# Nanobody substitutions at the RelE/StbE interface

Target, the bacterial mRNA interferase RelE/StbE: MPFEILYHPDVKLYDLQNIDKKTREKIKNVIEKRLRVAPQHYGKPLRKTLKGYWKLRVGDYRVVFKISGDEIWILGIIHRKDVY

Starting nanobody: QVQLQESGGGLVQAGGSLRLSCAASGSISSINAMGWYRQAPGKEREFVAGITRDGDTDYADSVKGRFTISRDNAKNTVYLQMNSLKPEDTAVYYCAVQGRRFPDVPVFDEDLFQYWGQGTQVTVSS

Co-folded model of the target and the binder:
């Protein structure tokens, strides 16, 4: 029943470079806690997306992921600053 | 890393035209897509138009045929030509930039844009 969480190499190469260790651990914990068991409950579909592409909000970050069978591919971890 | 400066907003009568500009500066070599969003008082911010580095465009249904997005890659500037303006187009218009490519992922979802301008007011009077 739990999904296998896989991280696309670009996440480590590009996204994590600017995120401190404490914040990376927080984001990883939310991914493991929520997406492993209920990705469609916690995630929202990306706008105008092909089926299977999703986003998860973690504080000021957005985790972009794809659901493929029993696997979840983490495709991006994007820092966003909310605008008024 | 990327700074955005919008210009071109203002007051215009219904049926009129405005051209918005947004210039990007800073770490601009990684810009994948640029776009425009708008927020009217009491409403959620909504997508207006977007353009990718490769020139692919998309528009909200409410502006198709009236608005045209374009970009000048040499100047790292995106433009929004707004024709046949209606009072319903009144909003603060925000420039947005996506600084990271996501292969095979739709690029115009609001949460995929990392950099946002301060906004420029467009007011369309009847």
């Amino acid at each position: 029943m739990p999904f296998e969480i896989l991280y696309h190499p670009d996440v480590k190469l590009y996204d994590l470079q600017n995120i401190d260790k404490k914040t990376r651990e927080k984001i990883k914990n939310v991914i493991e806690k929520r997406l492993r068991v209920a990705p469609q409950h916690y995630g929202k579909p990306l706008r105008k997306t092909l089926k299977g592409y999703w986003k998860l909000r973690v504080g000021d970050y957005r985790v972009v992921f794809k659901i493929s069978g029993d696997e979840i591919w983490i495709l991006g971890i994007i820092h966003r600053k909310d605008v008024y | 890393q990327v700074q955005l400066q919008e210009s071109g907003g203002g007051l215009v009568q219904a049926g009129g035209s405005l051209r918005l500009s947004c210039a990007a500066s800073g770490s601009i070599s990684s810009i994948n897509a640029m776009g425009w969003y708008r927020q009217a008082p009491g409403k959620e911010r909504e997508f207006v138009a977007g353009i990718t580095r490769d020139g692919d465009t998309d528009y909200a249904d409410s502006v198709k045929g009236r608005f045209t997005i374009s970009r000048d890659n040499a100047k790292n500037t995106v433009y929004l030509q707004m024709n046949s303006l209606k009072p319903e187009d009144t909003a603060v218009y925000y420039c947005a930039v996506q600084g990271r490519r996501f292969p095979d992922v739709p690029v115009f979802d609001e949460d995929l844009f990392q950099y946002w301008g301060q906004g420029t007011q467009v007011t369309v009077s009847s």

The site on the target spanned helical residues D10, V11, Y14 and D15, a strand surface including K55, R62, V64, L75, G76 and I78, and loops carrying P45 through K51, Y53 and R80. The nanobody approached it mostly through CDR3. Positions are numbered sequentially along each chain, not by an antibody scheme.

All structures and binding changes here came from a model's predictions for each variant, not from measurements. Each variant was built on, and compared with, the working design, the best one up to that point.

## G99V/Q114D

In the nanobody's CDR3, G99 had no stable target contact and Q114 lay against the target's I78. Replacing both left predicted binding about level. V99 found no partner, while D114 traded I78 for a salt bridge to the target's R80, and the starting design was kept.

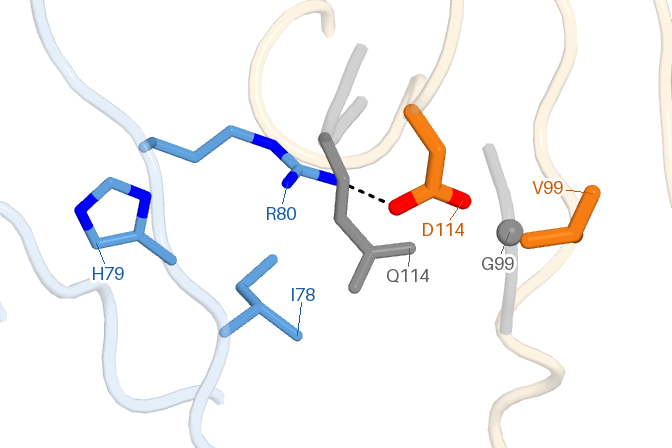
G99V/Q114D near target I78, H79 and R80, with old side chains in gray, new ones in orange and target residues in blue. These views use one predicted model apiece and draw its polar contacts as dashes; the text follows the consensus of the predictions, so the two can differ.

## D58Q

CDR2 residue D58 packed against the target's K48 and formed a salt bridge with it. The glutamine variant performed about the same in silico. Q58 made no lasting contact, suggesting that this charge pair contributed little.

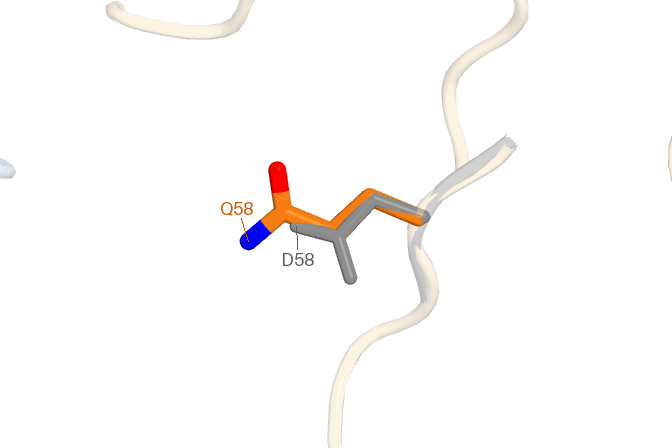
D58Q, with the old nanobody laid onto the new pose and no target residue close enough to draw.

## D104T/P106F

In CDR3, the backbone of D104 hydrogen-bonded to the target's Y53, and P106 rested on the target's K48 and T49. The pair brought no clear predicted change. T104 still hydrogen-bonded to Y53, and the bulky F106 only grazed T49.

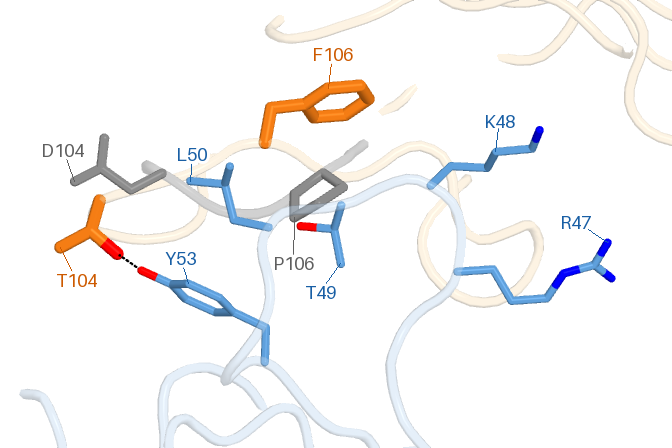
D104T/P106F beside target K48, T49 and Y53.

## F108H

CDR3 residue F108 had no consistent partner on the target. Histidine was neutral in silico. It merely brushed the target's K48, so this position seemed peripheral.

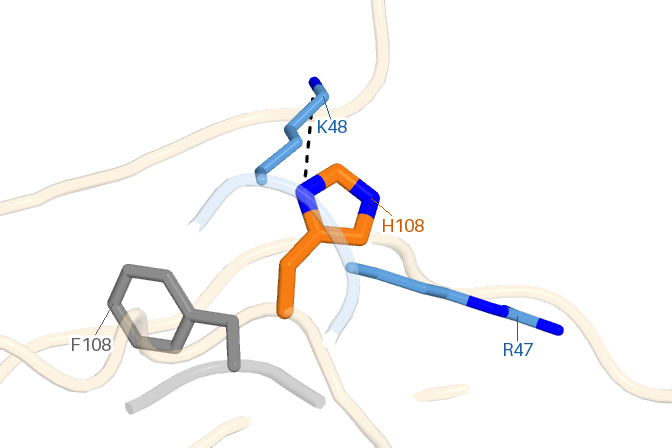
F108H near target R47 and K48.

## D58T

Threonine replaced D58, the salt-bridge partner of the target's K48. Predicted binding again held steady. Like glutamine, T58 did not engage the target, and the starting design remained the working design.

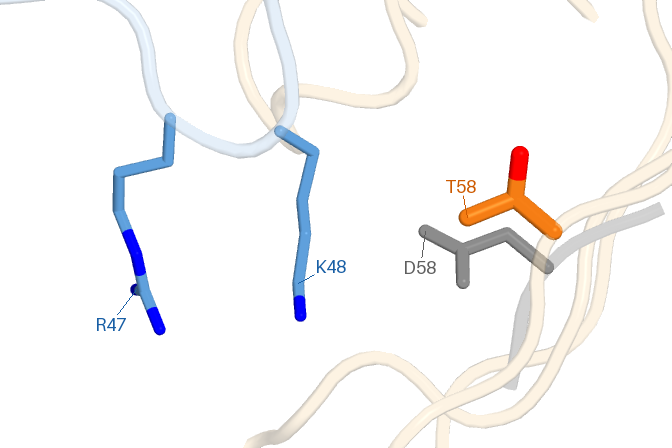
D58T near target R47 and K48.

## F102I/P103L

CDR3 residue F102 lay on the target's G76 and I78, while P103 made no regular contact. The result was a predicted gain, and this variant became the working design. I102 covered the target's V64 and L75 as well as G76 and I78, and L103 packed against its Y53. Aliphatic side chains probably fitted this nonpolar surface better, though the variant could not separate their contributions.

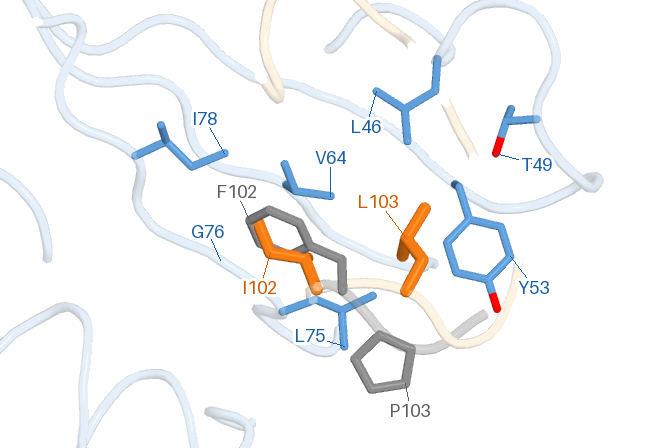
F102I/P103L with target Y53, V64, L75, G76 and I78.

## L103A

Alanine replaced the newly introduced L103, which leaned on the target's Y53. This variant underperformed in silico. A103 still touched Y53, but the nanobody's V105 lost the target's L50. Leucine's larger side chain may have buried more surface and supported the neighboring loop.

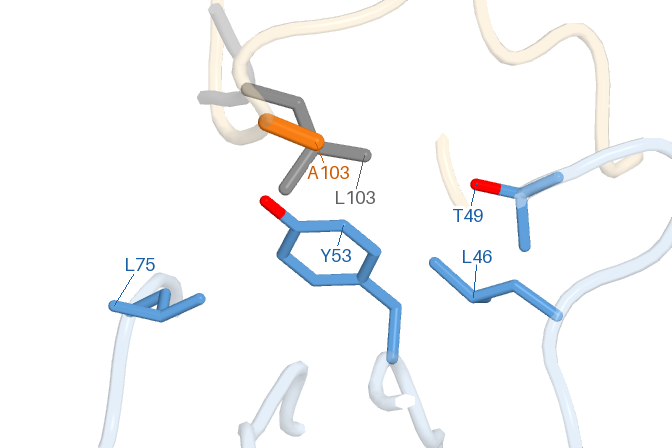
L103A among target L46, T49, Y53 and L75.

## L112F

CDR3 residue L112 sat against the target's V64. The phenylalanine variant was expected to be a weaker binder. F112 reached the target's L46 as well as V64, but the nanobody's D109 and D111 stopped packing on the target's K55. The ring may have crowded that charged region.

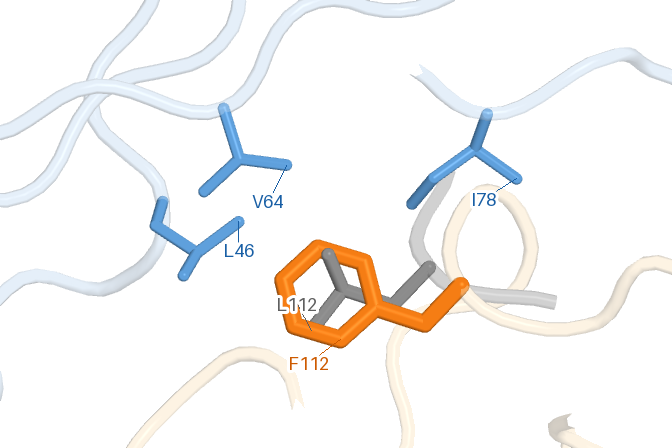
L112F with target L46, V64 and I78.

## I102Y/D111N

I102 covered the target's nonpolar strand patch, and CDR3 residue D111 formed salt bridges with the target's K55 and R62. Changing both gave a predicted loss. The pose shifted, and Y102 kept only G76 and I78. N111 packed on the target's L46 and R62 and hydrogen-bonded to R62, but could not form salt bridges. Either the added bulk or the missing charge could have been responsible.

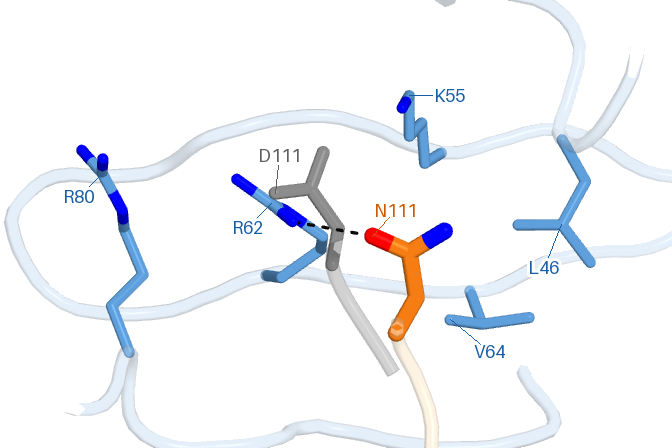
D111N near target L46, K55, R62 and R80.

## I102F/L103A

These substitutions replaced I102, on the target's V64, L75, G76 and I78, and L103, on its Y53. The variant fell below the working design in silico. F102 touched only I78, and A103 had no stable contact. Because L103A alone had already given a predicted loss, phenylalanine's share was unclear.

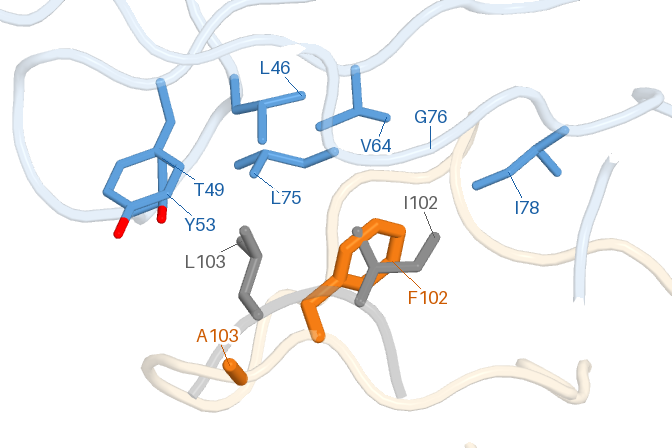
I102F/L103A with target Y53, V64, L75, G76 and I78.

## D111Q

Glutamine replaced D111, which paired with the target's K55 and R62. The predicted loss was large. The model could not place the nanobody with confidence, so no new contacts could be assigned. Together with the asparagine variant, this suggested that the basic patch needed a negative charge here.

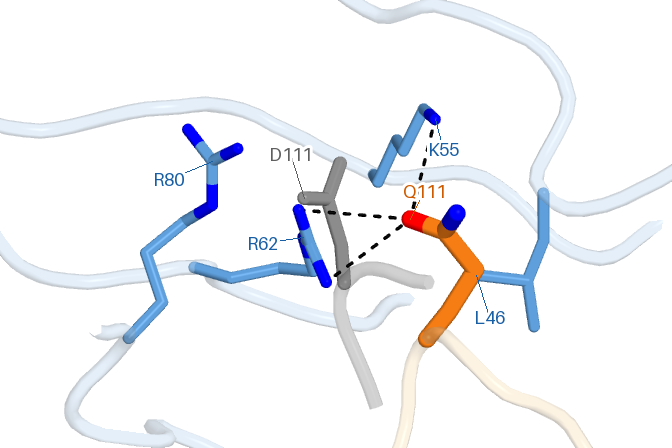
D111Q near target K55, R62 and R80.

## I102T

Threonine replaced I102 at the target's V64, L75, G76 and I78. This variant was expected to be a much weaker binder, and it yielded no reliable pose. Threonine is branched like isoleucine, but its hydroxyl was probably costly to bury against nonpolar residues.

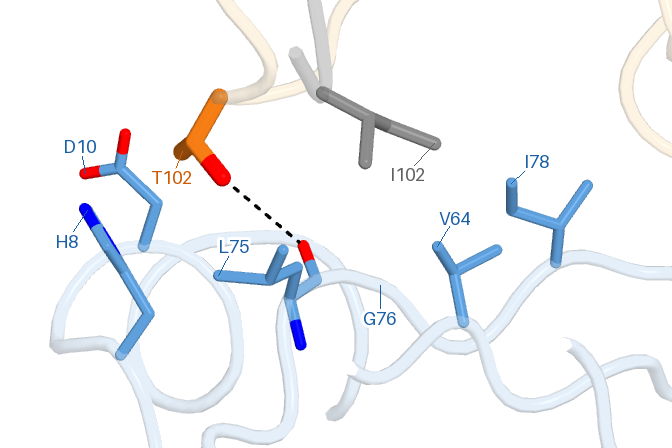
I102T near target V64, L75, G76 and I78.

## D109S

CDR3 residue D109 packed on the target's L46 and K55 and formed a salt bridge with K55. Serine produced a predicted loss. S109 only skimmed the target's L46, R47 and T49, and the pose moved, with L103 leaving the target's Y53. The aspartate likely helped hold CDR3 in place.

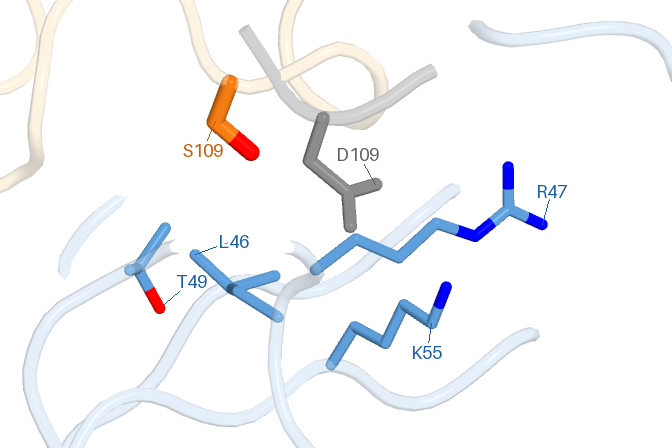
D109S with target L46, R47, T49 and K55.

## R100Y

CDR3 residue R100 packed on the target's D10 and Y14, formed a salt bridge with its D15 and hydrogen-bonded to its L75 backbone. Tyrosine underperformed by a wide margin in silico. Y100 kept none of these contacts, presumably because it lacked the positive charge and flexible reach that suited the acidic patch.

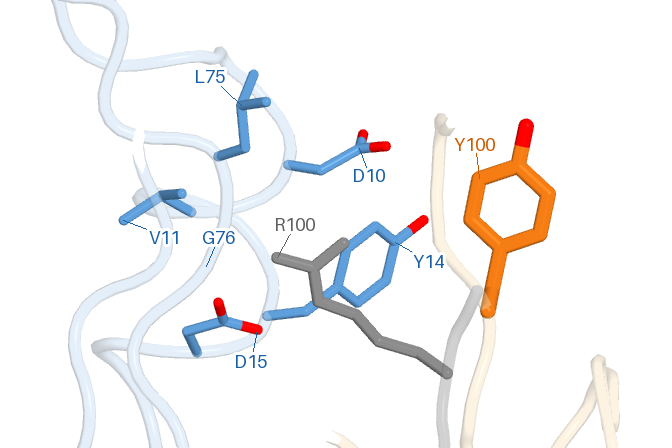
R100Y with target D10, Y14, D15 and L75.

## I102V

Valine replaced I102, which spanned the target's V64, L75, G76 and I78. The variant outperformed the working design in silico and took its place. V102 kept only V64 and L75, while the nanobody's framework residue F47 gained packing on the target's R47. The contacts did not clearly explain the gain, but the contrast with similarly sized threonine pointed to a preference for a compact, nonpolar side chain.

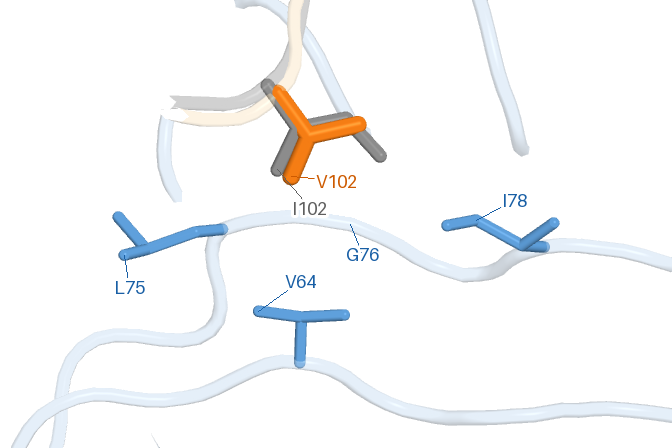
I102V with target V64, L75, G76 and I78.

## L103V

Valine replaced L103, the residue packed on the target's Y53. A large predicted loss followed. V103 left Y53 and only grazed the target's L75, and the nanobody's D104 lost its hydrogen bond to Y53. Both shorter substitutions had now cost predicted binding, and valine's branching next to the backbone may also have distorted the loop.

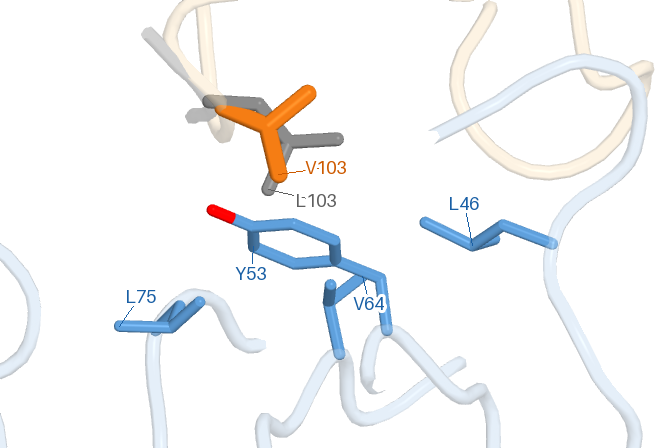
L103V among target L46, Y53, V64 and L75.

## V105E

In the working design, CDR3 residue V105 rested on the target's K51. The glutamate variant was expected to be a stronger binder and was carried forward. E105 packed along the target's T49, L50, K51 and Y53, hydrogen-bonding to T49 and to the backbone of L50 and K51. The nanobody's D104 gained a salt bridge and a backbone hydrogen bond with K51, although V102 lost its packing. The carboxylate probably accepted hydrogen bonds from this loop in a way valine could not.

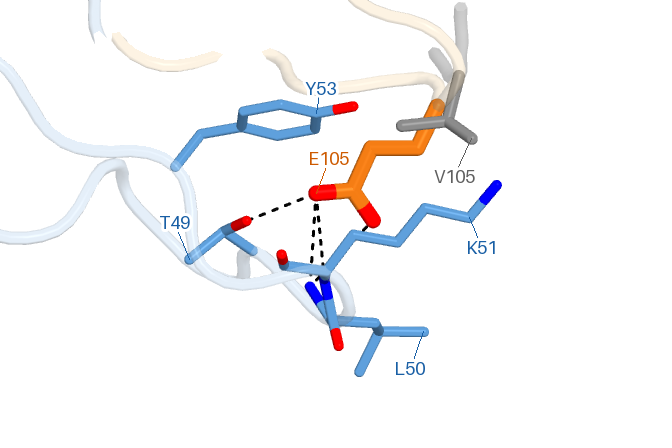
V105E with target T49, L50, K51 and Y53.

## F102V/P103L/V105E

The best design overall differed from the start by these three substitutions. It far outperformed the starting nanobody in silico, and its interface was predicted with confidence.

Final nanobody: QVQLQESGGGLVQAGGSLRLSCAASGSISSINAMGWYRQAPGKEREFVAGITRDGDTDYADSVKGRFTISRDNAKNTVYLQMNSLKPEDTAVYYCAVQGRRVLDEPVFDEDLFQYWGQGTQVTVSS

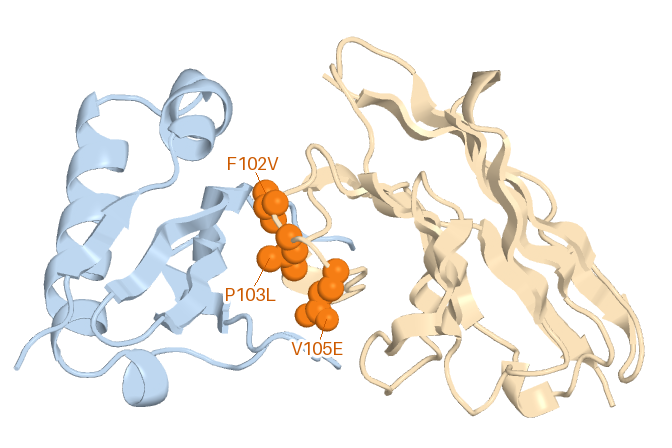
The final complex, with the target in pale blue, the nanobody in pale orange and the side chains that differ from the start as orange spheres.

## What the target wants from a binder

The predictions favored a CDR3 that matched the target's charges: arginine at nanobody position 100 against the target's D10 and D15, and aspartates at 109 and 111 against the basic patch of K55, R62 and R80. They also favored glutamate at 105, hydrogen-bonding to the target's T49–K51 loop.

At the nonpolar positions, fit seemed to matter more than bulk. The model preferred leucine at 103 against the target's L46 and Y53, leucine at 112 against L46, and valine at 102, even though V102 had no stable contact in the final complex. Positions 58 and 108 tolerated the substitutions tried, as did the pairs 99/114 and 104/106 in the starting design.

The predictions argued against removing the charge at 100, 109 or 111, shortening L103, putting a polar side chain at 102, or placing an aromatic ring at 112. Aromatics at 102 also appeared unfavorable, but were only ever compared alongside another substitution.